# Side-chain edits in a nanobody directed at a Bc2l-C N-terminal domain

The site posed a problem of mixed chemistry: a binder had to cover nonpolar leucine and proline side chains while accommodating nearby charged and polar groups, which are costly to bury without partners. The target was a Bc2l-C N-terminal domain-containing protein from Pseudomonadota, and the binder was a nanobody. All structures and binding outcomes were computed, and none was measured.

Target sequence: MATVFASIDPHALPLQTSSQNYVDIPGLALNISEFSNSPGLTALITLNVPAPYASGNNFPGGNFIITTNLGEQLAFGVFTYSNKSPEAYGRMPLTLIAGYSLASNVSIIKAQWSNIRGSTVHIDSYAAISAVIQNGNLV

Starting nanobody: QVQLQESGGGLVQPGGSLRLSCAASGSISSIDYAGWYRQAPGKQREPVAISLGGGDTNYAEPVKGRFTISRDNAQNKVYLQMNSLKPEDTAVYYCWLYDSDTAKKSWGQGTQVTVSS

Backbone model:
């Protein structure tokens, strides 16, 4: 059993995106190339974003995915505020979990994000992505 | 392997301007994420500016409104325009880039900026 882990530096500048297309979240990528083409191994992947928020004037929100360098989307999550123009932005914790068979030539598992309805999505605190590499299949 | 080289540092008087340049060479797949840190003598490195995917940027509070980060992906360059410089901006300035297709961050060697009368 092996573990790979990557996290955002909480002392770095806050991250944000106003992109409606998925873009990478800096620092939330796992190099798993040593496990590629490994039939019988699986990755249990966790993305944890404990304090994201979105700003905007049209029910702001954000999309989050786990994806691979082969373009495979493994998990999807979303939050949006029910207030059109929030005056204060509550933090909207999210966790995504995915299982992935390492029988392919995948080398990178990563997190991406995008906006909803013209908003700006923010991470200004801790966030991390991890994978546990283990024997067996996931259902 | 990616190599980064900063240039454009030097000595300026308070209120002056400098434009730092960071040239990236080697095997680069993408420069979607890049930034600048600085380190004053006897202090820890601190972030200055970040350029994010989709054209978004962010700045440390002491430099907001005075510094502008930009990049030229066609030339693999990152810039820091520094206006209204103050003595407290004196530091070695380091550029960095992050390639999410390899999960690797690369740092430059630094360029000295000195703001003094």
């Amino acid at each position: 059993m092996a573990t790979v882990f990557a996290s955002i530096d909480p002392h770095a500048l806050p991250l944000q995106t106003s992109s409606q297309n998925y873009v990478d979240i800096p620092g939330l990528a796992l190099n798993i190339s040593e496990f590629s083409n490994s039939p019988g191994l699986t990755a249990l992947i966790t993305l944890n974003v404990p304090a994201p928020y979105a700003s905007g004037n049209n029910f702001p929100g954000g999309n989050f995915i786990i994806t691979t360098n082969l373009g495979e989307q493994l998990a999807f999550g979303v939050f949006t505020y029910s207030n059109k123009s929030p005056e204060a932005y509550g933090r909207m914790p999210l966790t995504l979990i995915a299982g992935y068979s390492l029988a392919s030539n995948v080398s990178i598992i990563k997190a991406q994000w995008s906006n909803i309805r013209g908003s700006t999505v923010h991470i200004d605190s801790y966030a991390a992505i991890s994978a546990v590499i283990q024997n067996g299949n996931l259902v | 392997q990616v190599q980064l080289q900063e240039s454009g540092g030097g000595l300026v008087q308070p209120g002056g301007s400098l434009r730092l340049s960071c040239a990236a060479s080697g095997s680069i797949s993408s420069i979607d994420y890049a930034g600048w840190y600085r380190q004053a003598p006897g202090k820890q490195r601190e972030p200055v500016a970040i350029s994010l995917g989709g054209g978004d940027t962010n700045y440390a509070e002491p430099v907001k409104g005075r510094f502008t980060i930009s990049r030229d992906n066609a030339q693999n360059k990152v810039y820091l325009q520094m206006n209204s410089l103050k003595p407290e901006d004196t530091a070695v300035y380091y550029c960095w880039l992050y390639d999410s297709d390899t999960a690797k961050k690369s740092w430059g060697q630094g360029t000295q900026v000195t703001v003094s009368s």

Numbering ran sequentially along each chain, without an antibody numbering scheme. Residues belong to the binder unless identified as the target's. Each mutant was built from and compared with the incumbent, the best design up to that point.

## Leu52Ala and Gly53Tyr

In CDR2, Leu52 lay against target Leu15 and Gln16, and Gly53 grazed target Thr17. The mutant probably underperformed in silico and was not kept. It had no reliable pose; alanine may have left the target leucine poorly covered, or tyrosine may have crowded the loop.

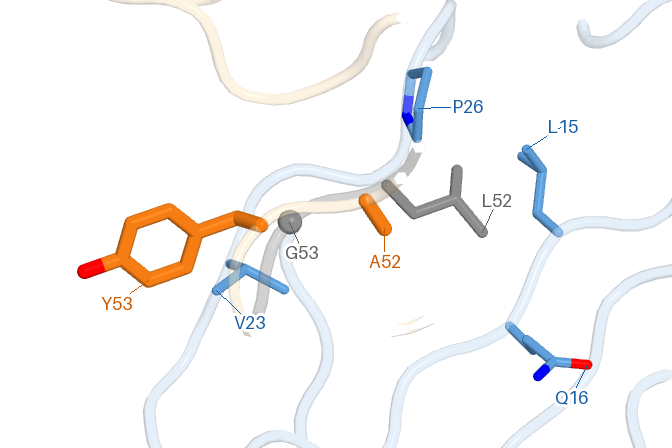
Leu52Ala and Gly53Tyr near target Leu15, Gln16, Val23 and Pro26, with old side chains gray, new ones orange and target residues blue. Dashes in these pictures mark polar contacts in a single prediction; the description keeps to bonds found in a majority of the models.

## Leu52Trp and Asp101Val

Leu52 was enlarged, while CDR3 lost Asp101, which formed a salt bridge with target Lys110 but also sat near the like-charged target Asp24. Predicted affinity was lower. The binding mode became uncertain, perhaps through tryptophan's bulk or the missing carboxylate.

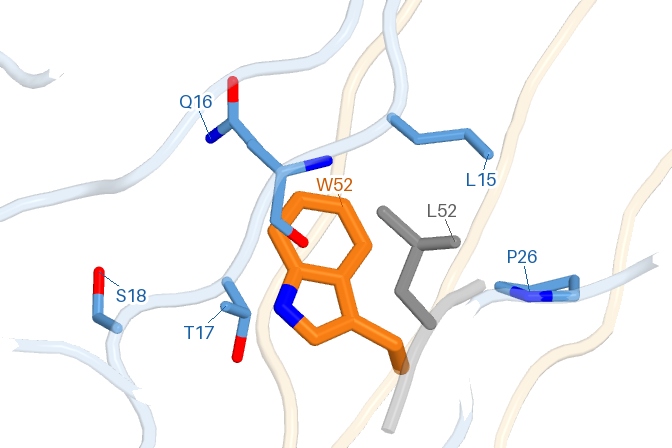
Leu52Trp beside target Leu15, Gln16, Thr17 and Pro26.

## Ala34Val, Gly54Ser and Asp101Ser

Ala34 in CDR1 and Gly54 in CDR2 had no consistent target contact, whereas Asp101 paired with target Lys110. This combination underperformed in silico and could not be placed confidently. Serine could not reproduce the charge pair, though the other edits might also have disturbed the loops.

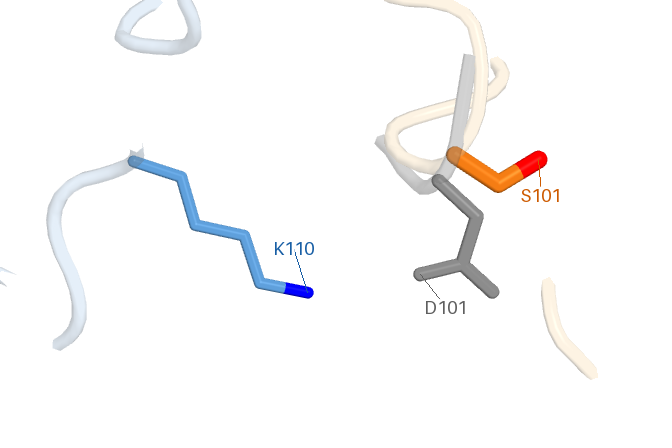
Asp101Ser near target Lys110, overlaid on the incumbent's pose.

## Thr57Ile, Ser100Gln and Ala103Gln

Thr57 in CDR2 brushed target Gln16. In CDR3, Ser100 hydrogen-bonded to target Asp24, and Ala103 rested on target Ala29. The edits lowered predicted affinity and left no dependable pose. Long glutamines may have fitted badly where short side chains had approached the target closely.

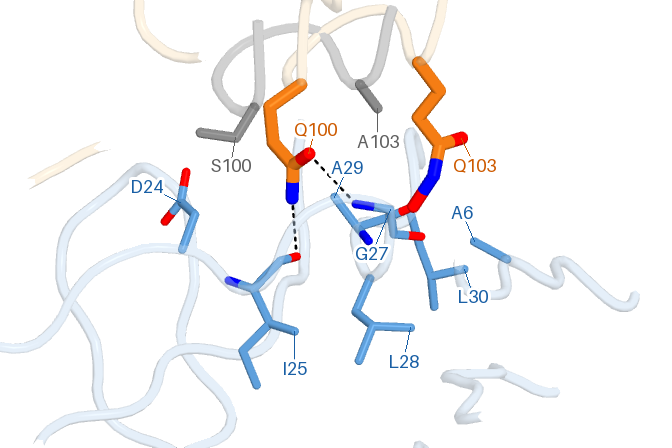
Ser100Gln and Ala103Gln near target Asp24, Gly27 and Ala29.

## Asp56Thr, Asn58Ile and Ala103Tyr

Asp56 and Asn58 in CDR2 hydrogen-bonded to the backbone of target Ser18 and Pro14, respectively; Ala103 met target Ala29. In silico, the mutant underperformed the incumbent. Its placement was unresolved, possibly because polar backbone contacts were lost or tyrosine was too large.

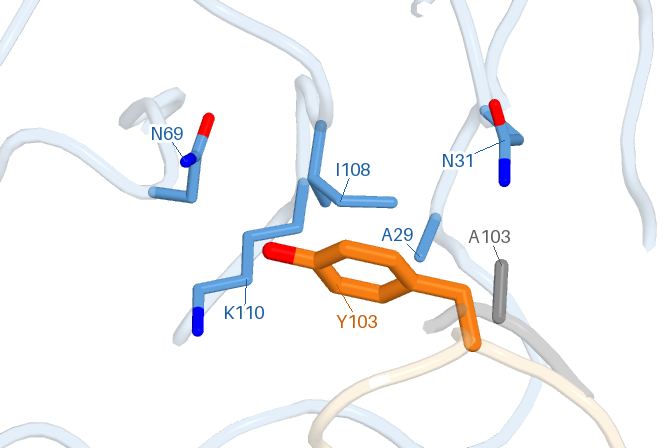
Ala103Tyr near target Ala29, Ile108 and Lys110, overlaid on the incumbent's pose.

## Ile50Pro and Tyr59Val

Both CDR2 residues faced target Leu13, Ile50 closely and Tyr59 marginally. Predicted affinity fell, and no convincing complex emerged. Proline lacks a backbone NH and may have distorted the strand supporting this hydrophobic contact.

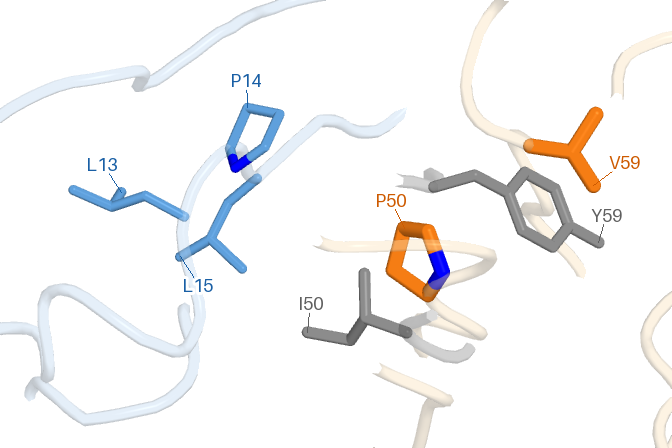
Ile50Pro and Tyr59Val beside target Leu13, Pro14 and Leu15.

## Tyr98Thr and Ala103Tyr

In CDR3, Tyr98 covered target Pro26 and Gly27, and Ala103 contacted target Ala29. The pair underperformed in silico, without a trustworthy pose. Aromatic rings pack well against proline, and a tyrosine elsewhere in the loop apparently did not compensate for removing this one.

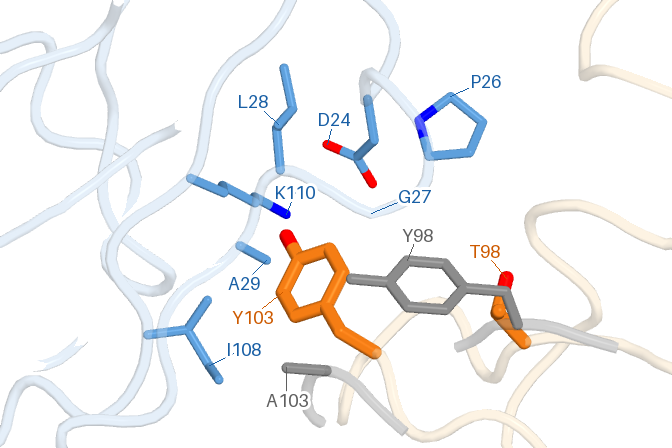
Ala103Tyr and Tyr98Thr near target Pro26, Gly27 and Ala29, overlaid on the incumbent's pose.

## Tyr59Met and Asp101Gln

Tyr59 lay at the edge of target Leu13, and Asp101 bridged to target Lys110. Predicted affinity was again lower, so the starting design remained the incumbent. The pose was uncertain; a neutral amide may have been an inadequate substitute for the carboxylate.

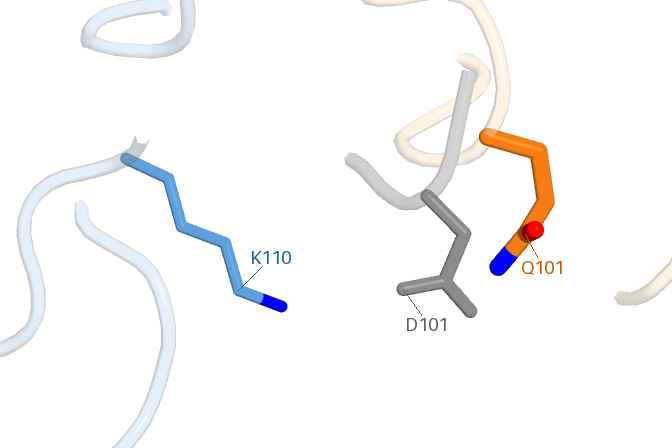
Asp101Gln near target Lys110.

## Asp32Asn and Ala34Gly

In CDR1, Asp32 placed a negative charge near target Asp24, while Ala34 made no steady contact. The mutant outperformed the starting design in silico and became the incumbent. Asn32 touched target Asp24 only lightly, and Gly34 stayed out of the interface. Relief of charge repulsion was a plausible cause, although neither edit was tested alone.

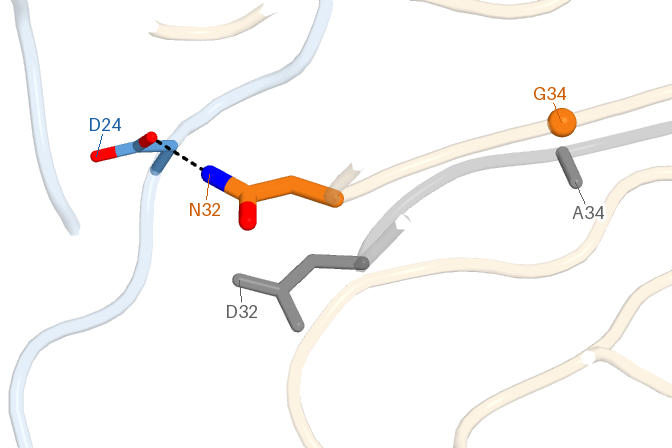
Asp32Asn and Ala34Gly with target Asp24.

## Leu52Val and Asp56Glu

Leu52 now contacted target Pro26 as well as Leu15 and Gln16. Asp56 lay on target Thr17 and hydrogen-bonded to the target Ser18 backbone. Predicted affinity was far lower, with no credible pose. Despite their similar chemistry, valine may have been too short and glutamate too long.

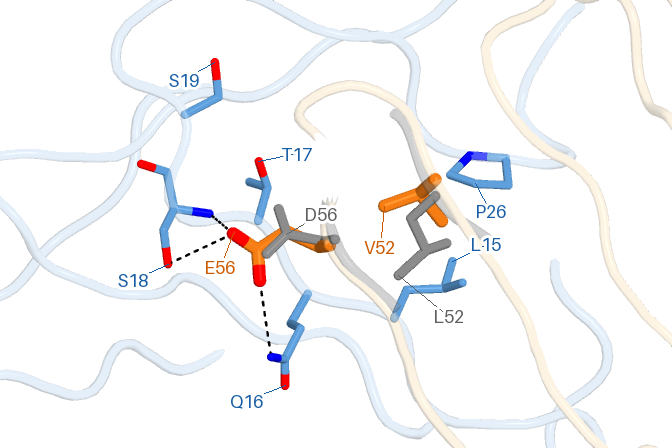
Asp56Glu and Leu52Val beside target Leu15, Gln16, Thr17 and Ser18.

## Tyr33Thr and Thr102His

Tyr33 in CDR1 rested on target Asp24 and Pro26 and hydrogen-bonded to that aspartate's backbone. Thr102 in CDR3 made a backbone hydrogen bond with target Asn31. Predicted affinity was higher, and both edits were carried forward. Thr33 retained only the proline contact, His102 grazed target Asn31 and Ile108, and Asp56 gained a hydrogen bond to target Ser18. With hydrogen bonds lost at both edited positions, the contacts did not readily explain the gain.

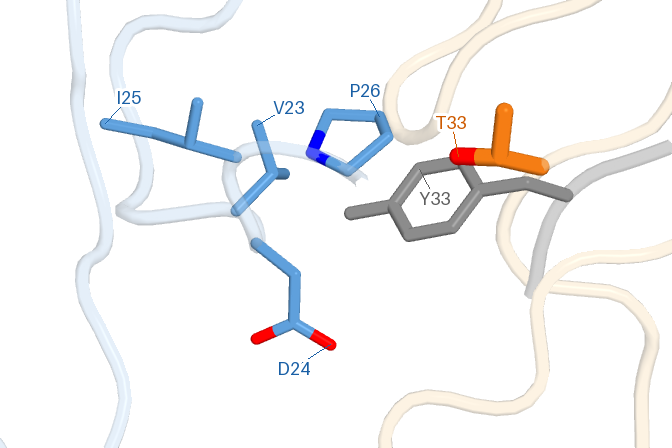
Tyr33Thr beside target Val23, Asp24, Ile25 and Pro26.

## Asp56Ile and Ser100Ala

Asp56 ran along target Gln16, Thr17 and Ser18, hydrogen-bonding to the serine, while Ser100 bonded to target Asp24. The mutant underperformed by a wide margin in silico. No firm pose was obtained, plausibly because neither replacement side chain could form hydrogen bonds.

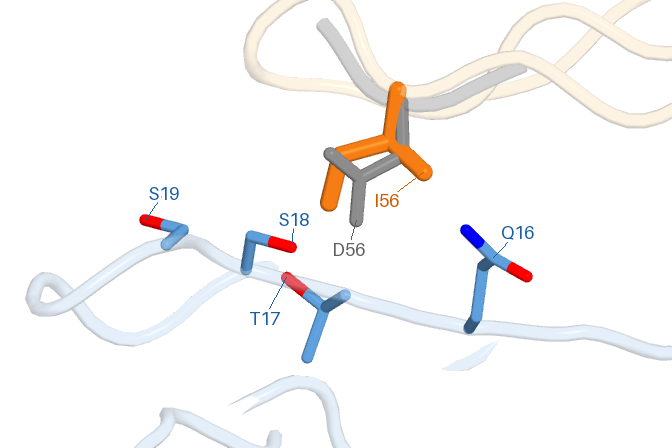
Asp56Ile beside target Gln16, Thr17 and Ser18, overlaid on the incumbent's pose.

## Ile50Thr and Asp101Leu

Ile50 packed against target Leu13; Asp101, by now without its salt bridge, only skimmed target Ile108. Predicted affinity dropped sharply, and the binding mode was undefined. The smaller, more polar threonine may have been a poor partner for leucine.

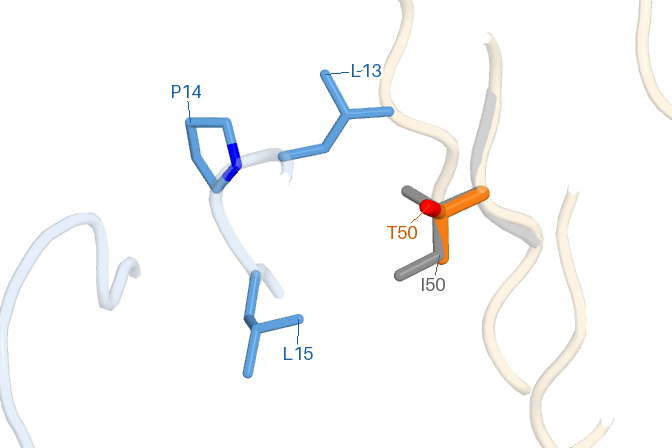
Ile50Thr near target Leu13, Pro14 and Leu15, overlaid on the incumbent's pose.

## Gly53Ser and Tyr98Asp

Gly53 lightly touched target Thr17 and Val23, and Tyr98 covered target Pro26 and Gly27. This mutant underperformed greatly in silico. Ser53 grazed only the valine, Asp98 reached only the proline, and Asp56 lost its packing on target Thr17 and a hydrogen bond to target Ser18. Exchanging a ring for a carboxylate on a largely nonpolar patch likely contributed.

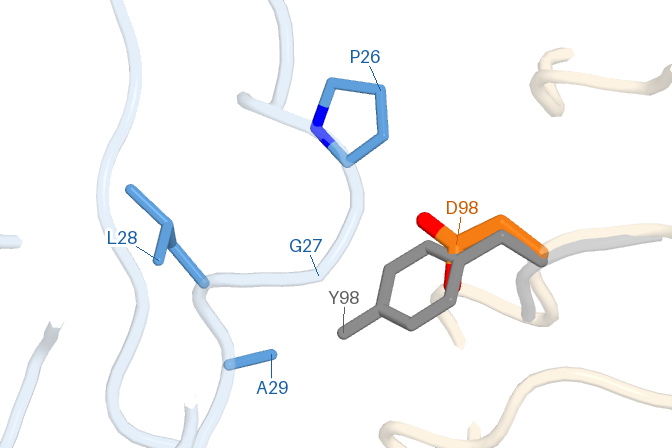
Tyr98Asp beside target Pro26, Gly27, Leu28 and Ala29.

## Ile50Phe, Tyr59Thr and Ala103Pro

Ile50 and, more weakly, Tyr59 contacted target Leu13, while Ala103 sat on target Ala29. The result was a much lower predicted affinity and no reliable placement. Phenylalanine may have overfilled its space, or proline may have constrained CDR3 unfavorably.

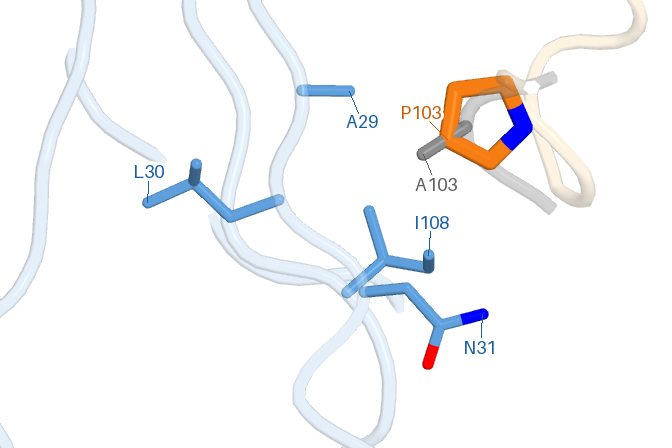
Ala103Pro near target Ala29, Asn31 and Ile108, overlaid on the incumbent's pose.

## Ser30Asp, Thr33Tyr and Leu52Phe

Ser30 in CDR1 had no steady contact, Thr33 touched target Pro26, and Leu52 lay against target Leu15 and Gln16. The mutant far outperformed the incumbent in silico and replaced it.

Asp30 stayed clear of the target. The restored Tyr33 packed on target Pro26 and hydrogen-bonded to target Trp113 and the target Asp24 backbone, while Phe52 kept the leucine's partners. Elsewhere, Asn32 met target Val23, framework Pro47 met target Ala12, and Tyr98 hydrogen-bonded to target Asp24. Asp56 lost its packing on target Gln16 and Thr17 and its bond to the target Ser18 backbone. The rings may have seated the binder better, but the edits were not separated, and the earlier gain with Thr33 suggested that context mattered.

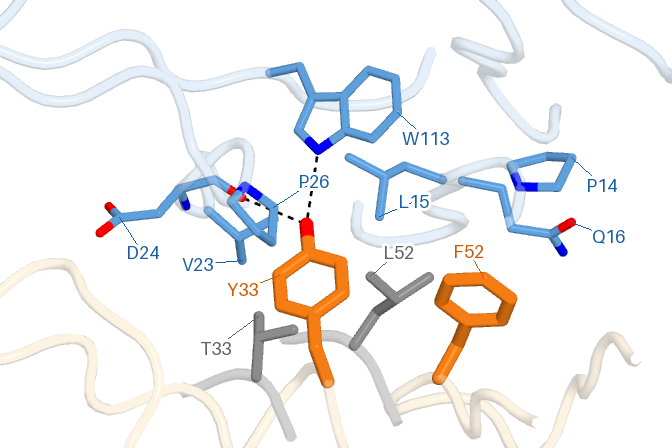
Thr33Tyr and Leu52Phe among target Leu15, Gln16, Asp24, Pro26 and Trp113.

## Ile50Pro, Tyr59Leu and Asp101Arg

Ile50 still packed on target Leu13, with Tyr59 at that residue's margin and Asp101 just reaching target Ile108. Predicted affinity was far lower, and the pose was indeterminate. Proline may again have disrupted the strand, although the charge reversal could also have mattered.

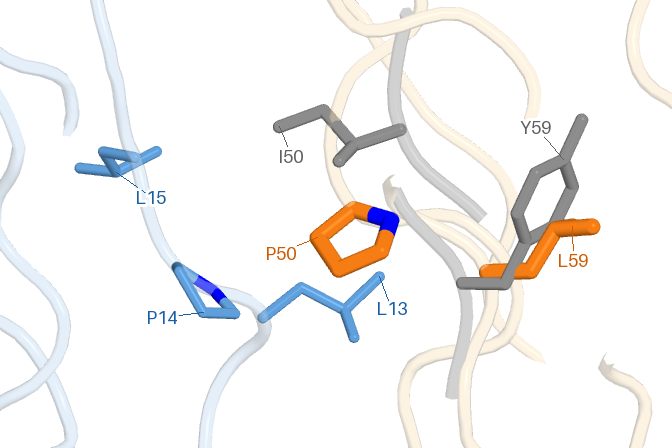
Ile50Pro and Tyr59Leu near target Leu13, Pro14 and Leu15, overlaid on the incumbent's pose.

## Ile50Val and Tyr98Arg

Ile50 contacted target Leu13, while Tyr98 lay on target Asp24 and Pro26 and hydrogen-bonded to the aspartate. The mutant underperformed severely in silico and yielded no dependable complex. Any attraction between arginine and aspartate apparently failed to offset losing the ring, shortening the isoleucine, or both.

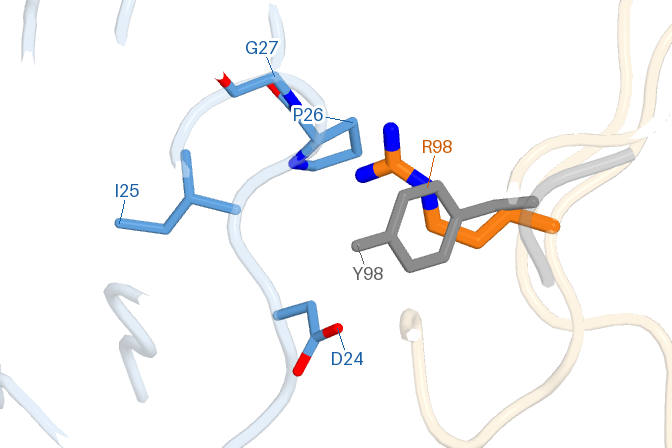
Tyr98Arg near target Asp24, Pro26 and Gly27, overlaid on the incumbent's pose.

## The final design and what the predictions favored

The best design was the Ser30Asp, Thr33Tyr and Leu52Phe mutant. Relative to the start, it carried Ser30Asp, Asp32Asn, Ala34Gly, Leu52Phe and Thr102His. Its interface was modelled confidently, and its predicted affinity was far higher.

Final nanobody: QVQLQESGGGLVQPGGSLRLSCAASGSISDINYGGWYRQAPGKQREPVAISFGGGDTNYAEPVKGRFTISRDNAQNKVYLQMNSLKPEDTAVYYCWLYDSDHAKKSWGQGTQVTVSS

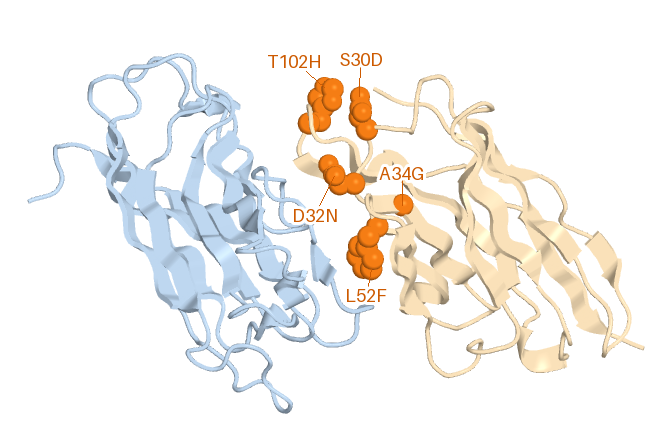
The final complex, with the target pale blue, the binder pale orange and side chains that differ from the start as orange spheres.

Every mutant combined edits, so preferences at individual positions remained inferences. The predictions favored nonpolar cover for the target's leucines: Pro47 and Ile50 on target Leu13, and Phe52 on target Leu15 and Gln16. Around target Asp24 and Pro26, they favored tyrosines at 33 and 98, which supplied both rings and hydrogen bonds, with neutral Asn32 against target Val23. Asp56 hydrogen-bonded to target Gln16, and the small Ala103 packed on target Ile108.

The predictions disfavored mutants that replaced Ile50, Asp56, Tyr98 or Ala103, or that placed alanine, valine or tryptophan at 52. The same held for replacing Tyr59, Ser100 or Asp101, although these were not among the main final contacts. Overall, the models favored closely fitted hydrophobic side chains and neutral hydrogen-bond donors, without an acid at 32 facing target Asp24.